# Building a Minibinder Against a Response Regulator Surface

## The site and its chemical problem

The target is a response regulator from *Sphingomonas*, shown here as a sequence that may be only one of its domains. Response regulators are bacterial signaling proteins, typically switched by phosphorylation of an aspartate.

The chosen surface mixes two kinds of chemistry. Exposed aromatic rings call for nonpolar partners, while the acidic side chains around them call for positive charge or hydrogen bonds. A binder has to satisfy both at once, within a small footprint.

Target sequence: MDDGAGQRGLSESGRILIVEDDYFIAHDLANGFEKAGIRIIGPVPSLSQALAILEQHRIDGAVLDINLDGEKVYEVADALMARGVPVVFVTGYERPSIPSRYDGVPLCLKPIEVSRVIEALGRPE

Starting minibinder, 66 residues: SVKRRIREILDSMDEEELKRYFAEMKRLFKNGFYEEGRRILRKLGFNDSEIERVHFYFKYRYGPRQ

Co-folded model of the target and the binder:
């Protein structure tokens, strides 16, 4: 299997779930991933929609906004981590306090640099 | 919530109309015409809290650096 253009090849990135309820941030993430040749699912703006997707689709990575309009995304994160699926958190402009079980999950502050989010998904440490 | 209302307003717009507004907002913010940008958002029906959030996004994303 060949990565003729990049580190892992565009087709090997699989399907990336984006969970983000900010219209513009979701738009930037989706566009950035698609420009990189990475197939995305969503973006979806809610925990319930994200959980429904996990029941219907194989997910090869996920970008999760910690602050989903008063919801905590941790249920989705736990489900993905139990499946060995790489996760990256996106958060506001300040680092939040998060449960220690996520210490190994990359955290990206807003404003989003989509290339860094993509890099973080490829490097799960 | 402000994020939900912004999404609802933008999702209700015709795709071509949305493209035109995005292009105009990008142009205005690249050139520092922030008050004109706010007026456009107000005409689209955004309230002050929503305008502040959208304005911040465009200023951060497209505004003059430095």
């Amino acid at each position: 299997m060949d990565d003729g253009a990049g580190q892992r090849g565009l087709s090997e990135s699989g399907r990336i779930l984006i969970v983000e309820d900010d219209y513009f941030i979701a738009h930037d993430l989706a566009n950035g991933f698609e420009k990189a040749g990475i197939r995305i699912i969503g973006p979806v703006p809610s925990l319930s929609q994200a959980l429904a997707i996990l029941e219907q689709h194989r997910i090869d990575g996920a970008v999760l906004d910690i602050n989903l309009d008063g919801e905590k995304v941790y249920e989705v994160a736990d489900a993905l981590m139990a499946r060995g699926v790489p996760v990256v958190f996106v958060t506001g402009y300040e680092r939040p306090s998060i449960p220690s079980r996520y210490d190994g999950v990359p955290l990206c502050l807003k404003p989003i640099e989509v290339s860094r989010v993509i890099e973080a998904l490829g490097r799960p440490e | 919530s402000v994020k939900r209302r912004i999404r609802e307003i933008l999702d209700s717009m015709d795709e071509e109309e949305l493209k035109r507004y995005f292009a105009e907002m990008k142009r205005l913010f690249k050139n520092g015409f922030y008050e004109e940008g706010r007026r456009i958002l107000r005409k689209l029906g955004f309230n002050d809290s929503e305008i502040e959030r959208v304005h911040f996004y465009f200023k951060y994303r497209y505004g003059p650096r430095q």

On the target, Tyr23 and Phe24 form the aromatic center, with Asp21, Asp22 and Asp28 close by and Pro45, Tyr93 and Pro111 further out. The binder covers them mainly with helix 1 and helix 4, and Phe22 reaches in from helix 2.

The structures and binding outcomes below are all computed; however plausible, they are predictions, not measurements. Each design modifies the parent sequence, meaning the best design so far.

## Asp11Leu

Binder residue Asp11, on helix 1, only grazes target Tyr23. This design replaces its charged side chain with a nonpolar one.

The design is more likely to bind than the parent sequence, by the model, and becomes the new parent. Leu11 now rests firmly against Tyr23, and binder Lys3 gains a salt bridge with target Asp69. A nonpolar side chain probably suits the aromatic ring better than a charged one.

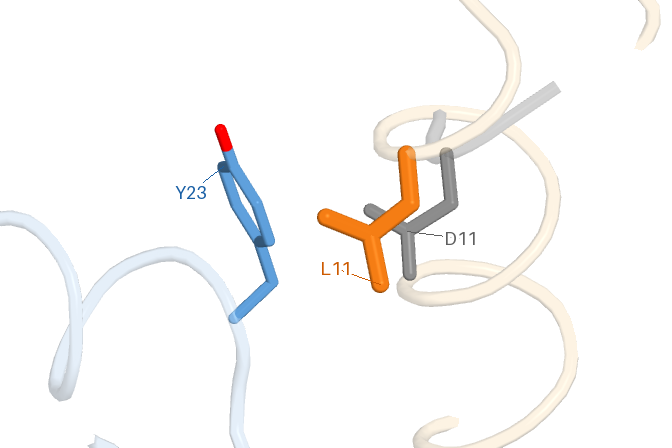
Asp11Leu beside target Tyr23, with the old side chain gray, the new one orange and the target residue blue. Throughout, dashed lines are the polar contacts of just the one model drawn; some don't hold up in repeat predictions, and the text doesn't count them.

## Phe56Tyr

Phe56, on helix 4 of the binder, lies against target Tyr93. The mutation keeps the ring and adds a hydroxyl group.

The score barely distinguishes this design from the parent sequence, which stays in place. Tyr56 still covers Tyr93, so the aromatic contact seems to matter more here than the added polar group.

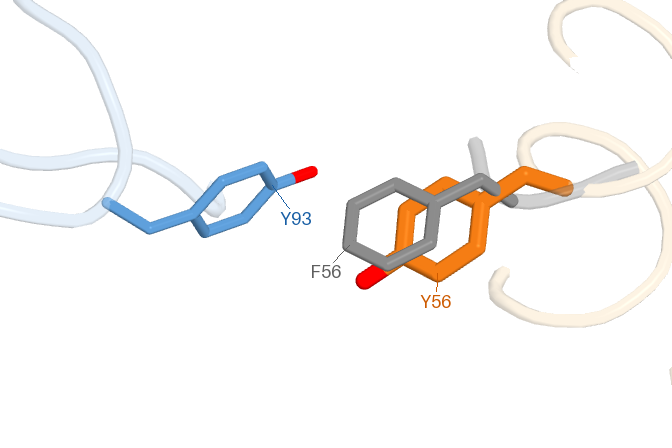
Phe56Tyr beside target Tyr93.

## Arg7Lys, Leu10Gln and Tyr62Gln

Two of these mutations fall on helix 1. Arg7 hydrogen-bonds to the backbone of target Asp21 and touches Tyr23 and Pro45, while Leu10 covers Tyr23 and Phe24. Tyr62, on helix 4, makes slight contact with Asp28.

The design scores far below the parent sequence, which is kept. The model no longer places the binder with confidence, so there are no new contacts to read. Polar Gln10 facing two aromatic rings is a likely contributor, but the three changes cannot be separated.

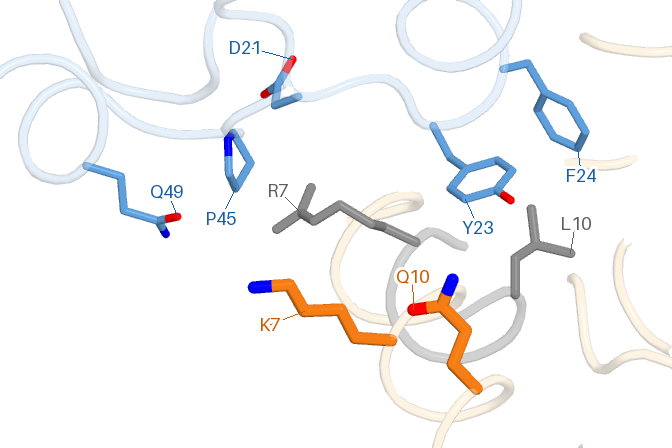
Arg7Lys and Leu10Gln, laid onto the earlier design's pose, near target Asp21, Tyr23, Phe24, Pro45 and Gln49.

## Phe22Leu, Arg53Glu and Phe56Trp

Phe22, on helix 2, touches target Tyr23, Phe24 and His27. On helix 4, Arg53 forms a salt bridge with Asp22, and Phe56 covers Tyr93.

A large predicted loss follows, and the parent sequence stands. No reliable placement remains. Glu53 would put a negative charge where the parent sequence meets Asp22 with a positive one, which may well hurt, though the other two mutations could share the blame.

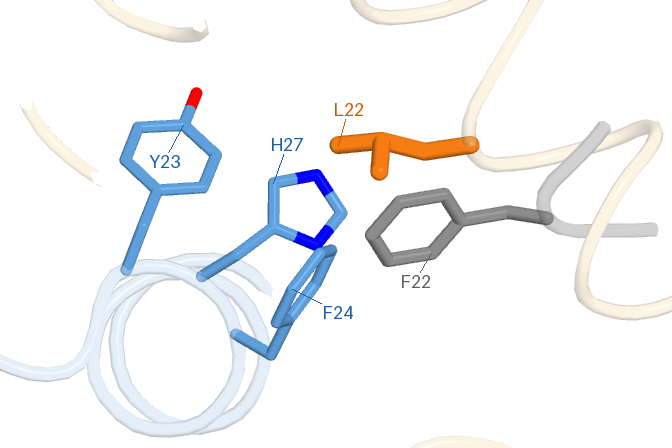
Phe22Leu near target Tyr23, Phe24 and His27.

## Lys26Glu

Lys26, on helix 2, has no lasting contact with the target. This single mutation reverses its charge.

By the model, the design is far less likely to bind, and the parent sequence is retained. The binder loses its confident placement. Because Lys26 touches nothing on the target, the contacts do not explain the result.

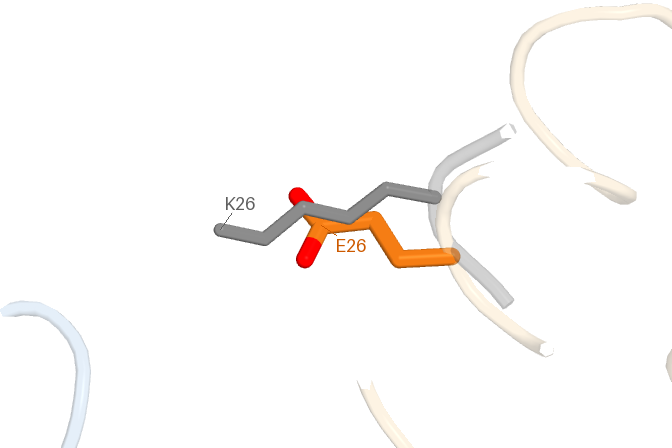
Lys26Glu, laid onto the earlier design's pose, with no target residue close enough to be drawn.

## Arg4His, Leu18Trp and Tyr57Met

Arg4, on helix 1, brushes target Asp69, and Leu18, on helix 2, brushes Tyr23. Tyr57, on helix 4, does more: it covers Phe24 and Asp28 and hydrogen-bonds to Asp28.

This design is far inferior to the parent sequence by the score, and is set aside. The predicted binding pose is not dependable. Met57 has neither the ring nor the hydroxyl of tyrosine, a plausible cost, but no variant here isolates it.

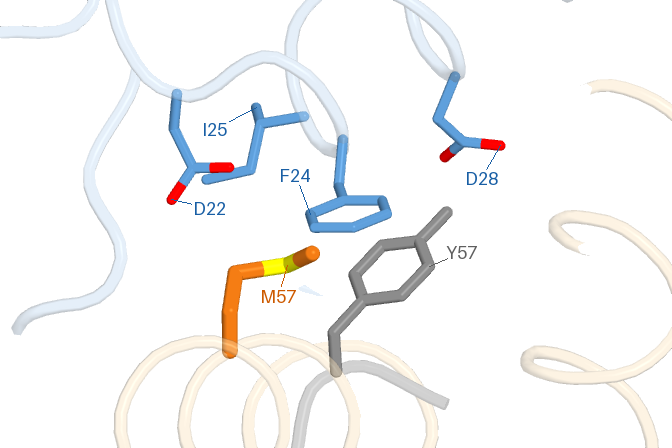
Tyr57Met near target Asp22, Phe24, Ile25 and Asp28.

## Phe58Leu

Phe58 sits on helix 4, against target Phe24. The mutation keeps the position nonpolar but removes the ring.

The outcome is a predicted loss, and the parent sequence stays. The model also loses confidence in where the binder sits. With only one residue changed, the loss traces to this position; leucine probably covers Phe24 less well than an aromatic ring does.

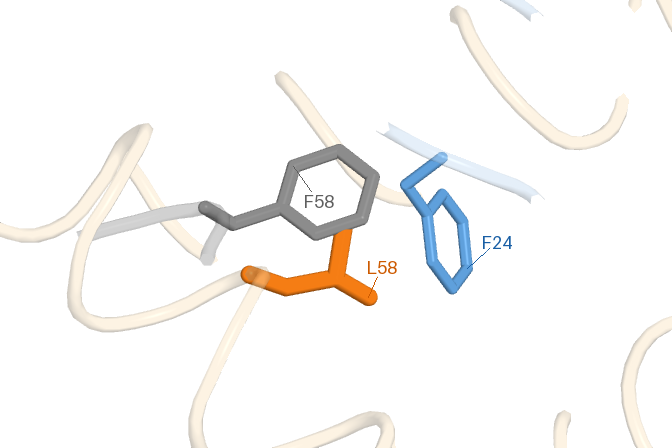
Phe58Leu beside target Phe24.

## Arg7Tyr, Leu18His and Tyr60Leu

Arg7 again gives up its hydrogen bond to the Asp21 backbone and its contacts with Tyr23 and Pro45. Leu18 has only a glancing contact with Tyr23, and Tyr60, on helix 4, lies on target Pro111.

The design scores below the parent sequence, which is kept. Its pose is uncertain. Losing the positive charge of Arg7 beside an acidic stretch may contribute, but the three effects remain tangled.

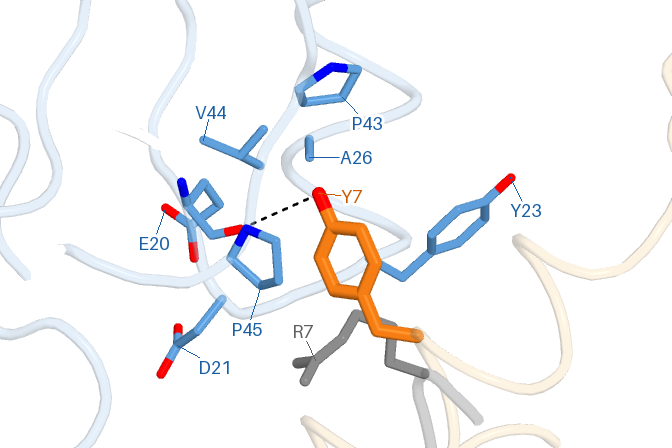
Arg7Tyr near target Glu20, Asp21, Tyr23, Ala26, Pro43, Val44 and Pro45.

## Tyr34Phe, Arg53His and Tyr57His

Tyr34, on helix 3, has no steady target contact. On helix 4, Arg53 holds Asp22 through a salt bridge, and Tyr57 covers Phe24 and Asp28 while hydrogen-bonding to Asp28.

The model rates this design about level with the parent sequence, which is not replaced. His53 exchanges the salt bridge for a hydrogen bond to Asp22, while His57 keeps Phe24 but loses Asp28. Histidine can be both polar and aromatic, which may explain why the group is tolerated.

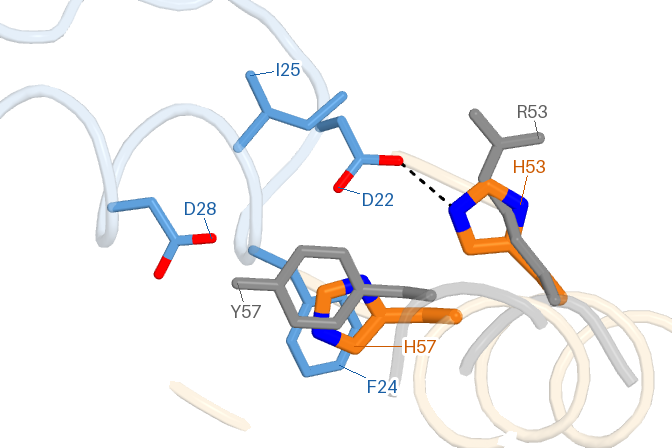
Tyr57His and Arg53His near target Asp22, Phe24, Ile25 and Asp28.

## Ile6Tyr

Ile6, on helix 1, lightly touches target Phe24. The mutation introduces a much larger side chain with a polar end.

It scores far below the parent sequence, which remains. The binder has no trustworthy placement. As the only change, Tyr6 accounts for the drop, and its bulk is the likeliest problem.

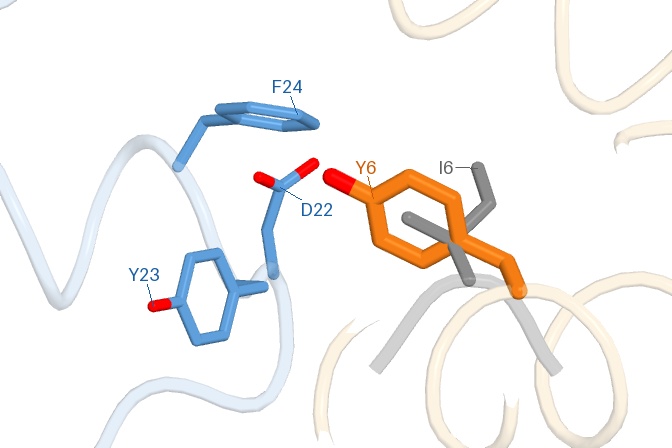
Ile6Tyr, laid onto the earlier design's pose, near target Asp22, Tyr23 and Phe24.

## Arg7Tyr, Leu10Gln and Leu11Val

All three mutations lie on helix 1. Arg7 bonds to the Asp21 backbone and touches Tyr23 and Pro45; Leu10 covers Tyr23 and Phe24; Leu11 rests on Tyr23.

The predicted loss is large, and the parent sequence holds. No confident interface survives. Here again Gln10 sets a polar group against aromatic rings, a probable but unisolated cause.

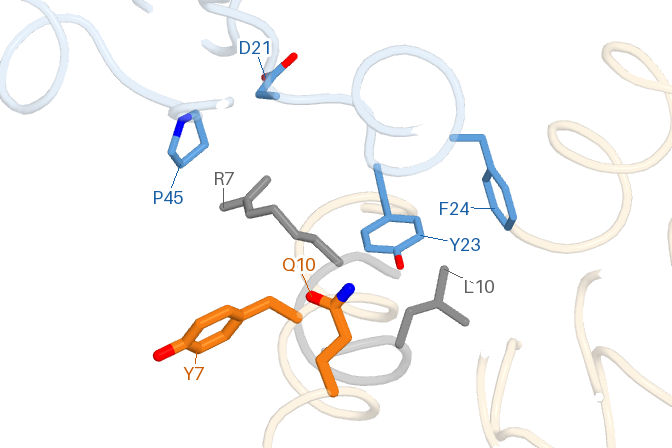
Leu10Gln and Arg7Tyr, laid onto the earlier design's pose, near target Asp21, Tyr23, Phe24 and Pro45.

## Ser1Lys, Tyr57Lys and Arg61His

Ser1, in the loop at the start of the chain, hydrogen-bonds to target Asp69. Tyr57 covers Phe24 and Asp28 and hydrogen-bonds to Asp28, which also forms a salt bridge with Arg61.

The design is far less likely to bind than the parent sequence, by the model, and is not adopted. Its placement is unreliable. Lys57 adds positive charge near Asp28 but gives up the ring over Phe24, which may be a poor trade; the other mutations blur the picture.

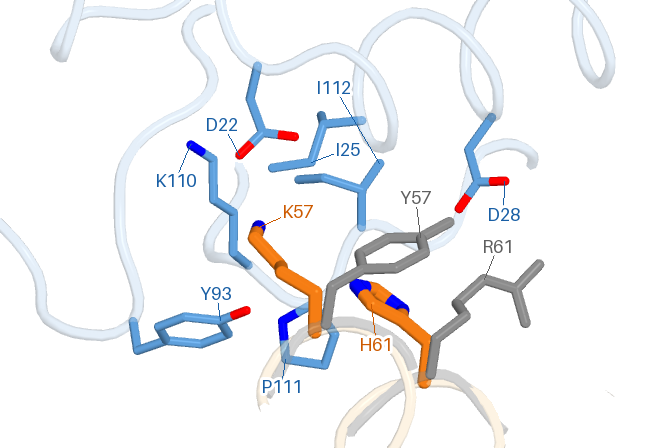
Tyr57Lys and Arg61His, laid onto the earlier design's pose, near target Asp22, Ile25, Asp28, Tyr93, Lys110, Pro111 and Ile112.

## Arg7Asn

This design changes Arg7 alone, the helix 1 residue that bonds to the Asp21 backbone and touches Tyr23 and Pro45.

It is inferior to the parent sequence by the score, so the parent stays. Asn7 keeps the hydrogen bond and the Tyr23 contact but loses Pro45, and Lys3 loses its salt bridge with Asp69. The shorter, uncharged side chain probably offers less to this acidic region.

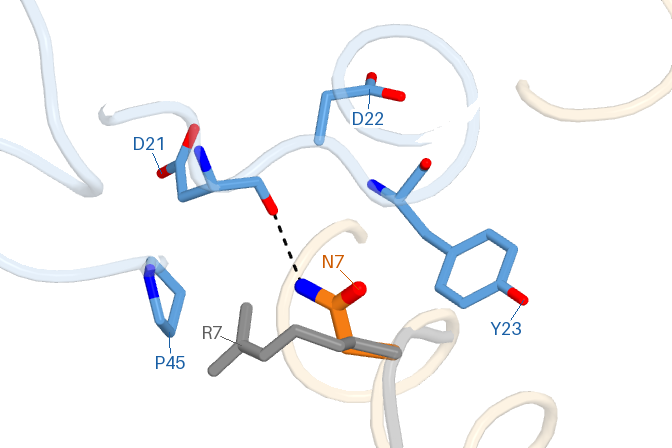
Arg7Asn near target Asp21, Asp22, Tyr23 and Pro45.

## Glu24Asp, Arg53His and Val54Ala

Glu24, on helix 2, has no steady target contact. On helix 4, Arg53 forms a salt bridge with Asp22, and Val54 rests on Phe24.

A large predicted gain makes this design the new parent sequence, carrying all three mutations along with Leu11. His53 hydrogen-bonds to Asp22 and also touches Phe24; Ala54 stays on Phe24, and Ile6 now joins them. Lys3 loses a hydrogen bond to the Asn67 backbone. The smaller Ala54 may leave room for its neighbors on Phe24, but the credit belongs to the group.

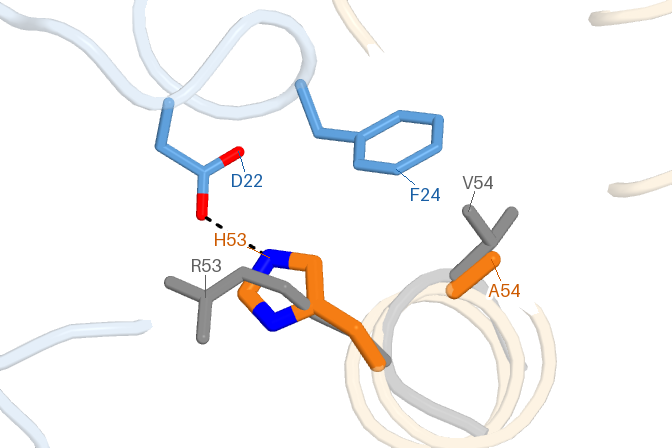
Arg53His and Val54Ala near target Asp22 and Phe24.

## Phe22Leu, Phe56Arg and Phe58Tyr

Three aromatic residues change. Phe22 touches Tyr23, Phe24 and His27; Phe56 covers Tyr93; Phe58 lies on Phe24.

This design scores below the parent sequence, which is retained. Leu22 keeps only His27, Arg56 has no steady contact, and Tyr58 still covers Phe24. Reduced aromatic coverage is the likely reason, without saying which mutation costs most.

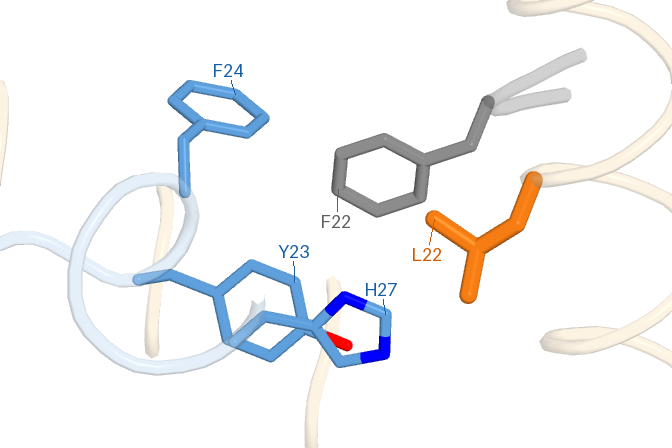
Phe22Leu near target Tyr23, Phe24 and His27.

## Tyr57Trp, Tyr60Phe and Tyr62Asn

These helix 4 residues differ in their roles. Tyr57 covers Phe24, Ile25 and Asp28 and hydrogen-bonds to Asp28; Tyr60 lies on Pro111; Tyr62 only skims Asp28.

By the model, binding becomes far less likely, and the parent sequence is kept. The pose can no longer be trusted. All three mutations remove a tyrosine hydroxyl, perhaps too much polarity to lose at once, but the contacts cannot assign the cost.

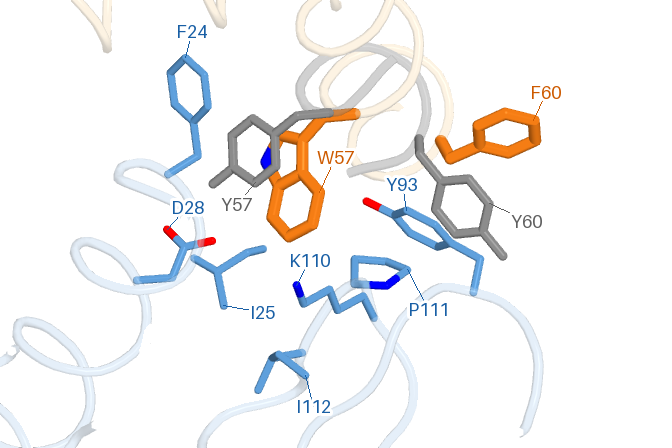
Tyr57Trp and Tyr60Phe, laid onto the earlier design's pose, near target Phe24, Ile25, Asp28, Tyr93, Lys110, Pro111 and Ile112.

## Ser49Ala

Ser49 belongs to helix 4 but has no steady contact with the target. The mutation removes its hydroxyl group.

There is a predicted loss, and the parent sequence stays. Ala49 does not touch the target either, so the contacts offer no explanation.

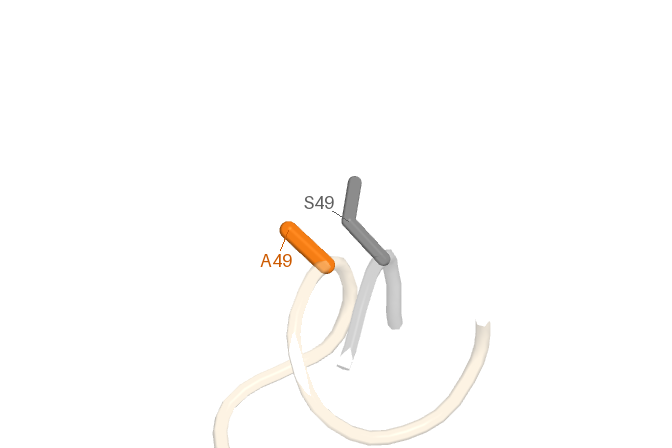
Ser49Ala, with no target residue close enough to be drawn.

## Leu41Met, Tyr57Trp and Tyr60Gln

Leu41, on helix 3, makes no steady target contact. Tyr57 covers Phe24, Ile25 and Asp28 and hydrogen-bonds to Asp28, while Tyr60 lies on Pro111.

This design is superior to the parent sequence by the score and takes its place, with all three mutations carried forward. Trp57 keeps Phe24 and Asp28 but loses Ile25 and the hydrogen bond; Gln60 still covers Pro111. Trp57's large aromatic surface may compensate, although its earlier appearance in a losing group shows that its companions matter.

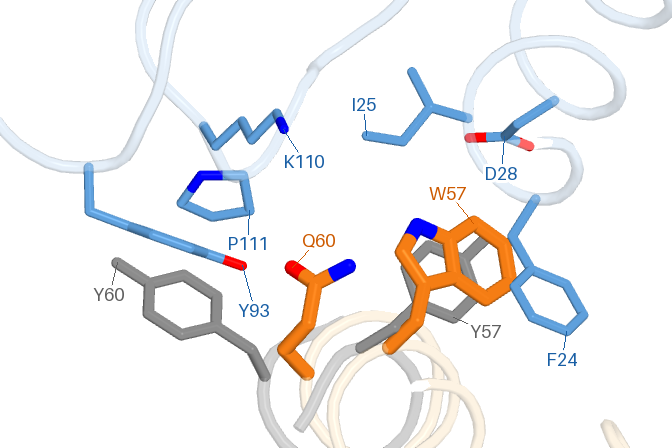
Tyr57Trp and Tyr60Gln near target Phe24, Ile25, Asp28, Tyr93, Lys110 and Pro111.

## Lys3Gln

Lys3, on helix 1, touches target Asp21 and Asp22 and forms a salt bridge with Asp21. Glutamine keeps a polar side chain but drops the charge.

The model predicts a loss, and the parent sequence remains. Gln3 still touches Asp22 but no longer engages Asp21. Losing the positive charge beside two aspartates is the likely reason.

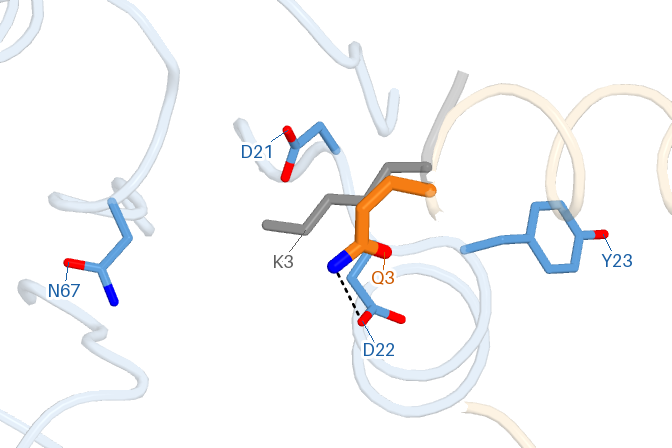
Lys3Gln near target Asp21, Asp22, Tyr23 and Asn67.

## The best design

The best design combines Asp11Leu, Glu24Asp, Leu41Met, Arg53His, Val54Ala, Tyr57Trp and Tyr60Gln. It scores far above the starting minibinder, with a confidently predicted interface.

Final sequence: SVKRRIREILLSMDEEELKRYFADMKRLFKNGFYEEGRRIMRKLGFNDSEIEHAHFWFKQRYGPRQ

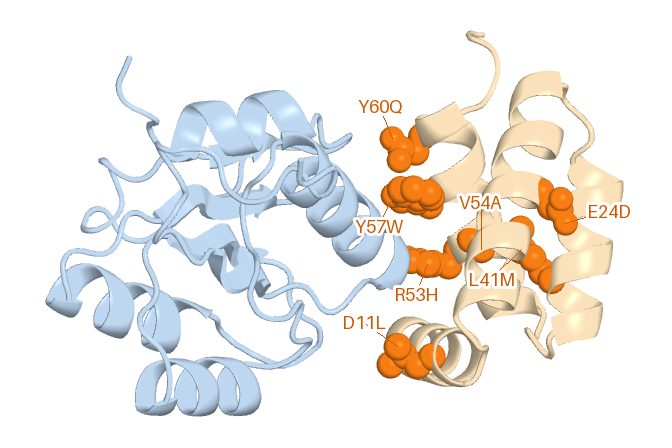
The final complex, with the target pale blue, the binder pale orange and the side chains that differ from the start shown as orange spheres.

## What this target wants from a binder

The predictions favor a nonpolar, largely aromatic core over target Tyr23 and Phe24. Leu10, Leu11 and Phe22 supply part of it, though the evidence for keeping Leu10 and Phe22 comes only from grouped mutations. Phe58 has firmer support, since leucine alone lowers the score. Ile6 should not become tyrosine. At position 56 either phenylalanine or tyrosine serves against Tyr93.

Around that core, the predictions favor positive or hydrogen-bonding side chains facing the aspartates. Lys3 and Arg7 each score worse when replaced singly by an uncharged residue. His53 with Ala54 belongs to a strongly favored group, and Arg61 pairs with Asp28. Glutamate at position 53 is best avoided, though it was tested only in company.

Positions 57 and 60 depend on context: Trp57 with Gln60 and Met41 does well, while Trp57 with Phe60 and Asn62 does poorly. Finally, Lys26 and Ser49 are best left alone. Neither touches the target, yet changing either one lowers the predicted binding, for reasons the contacts do not show.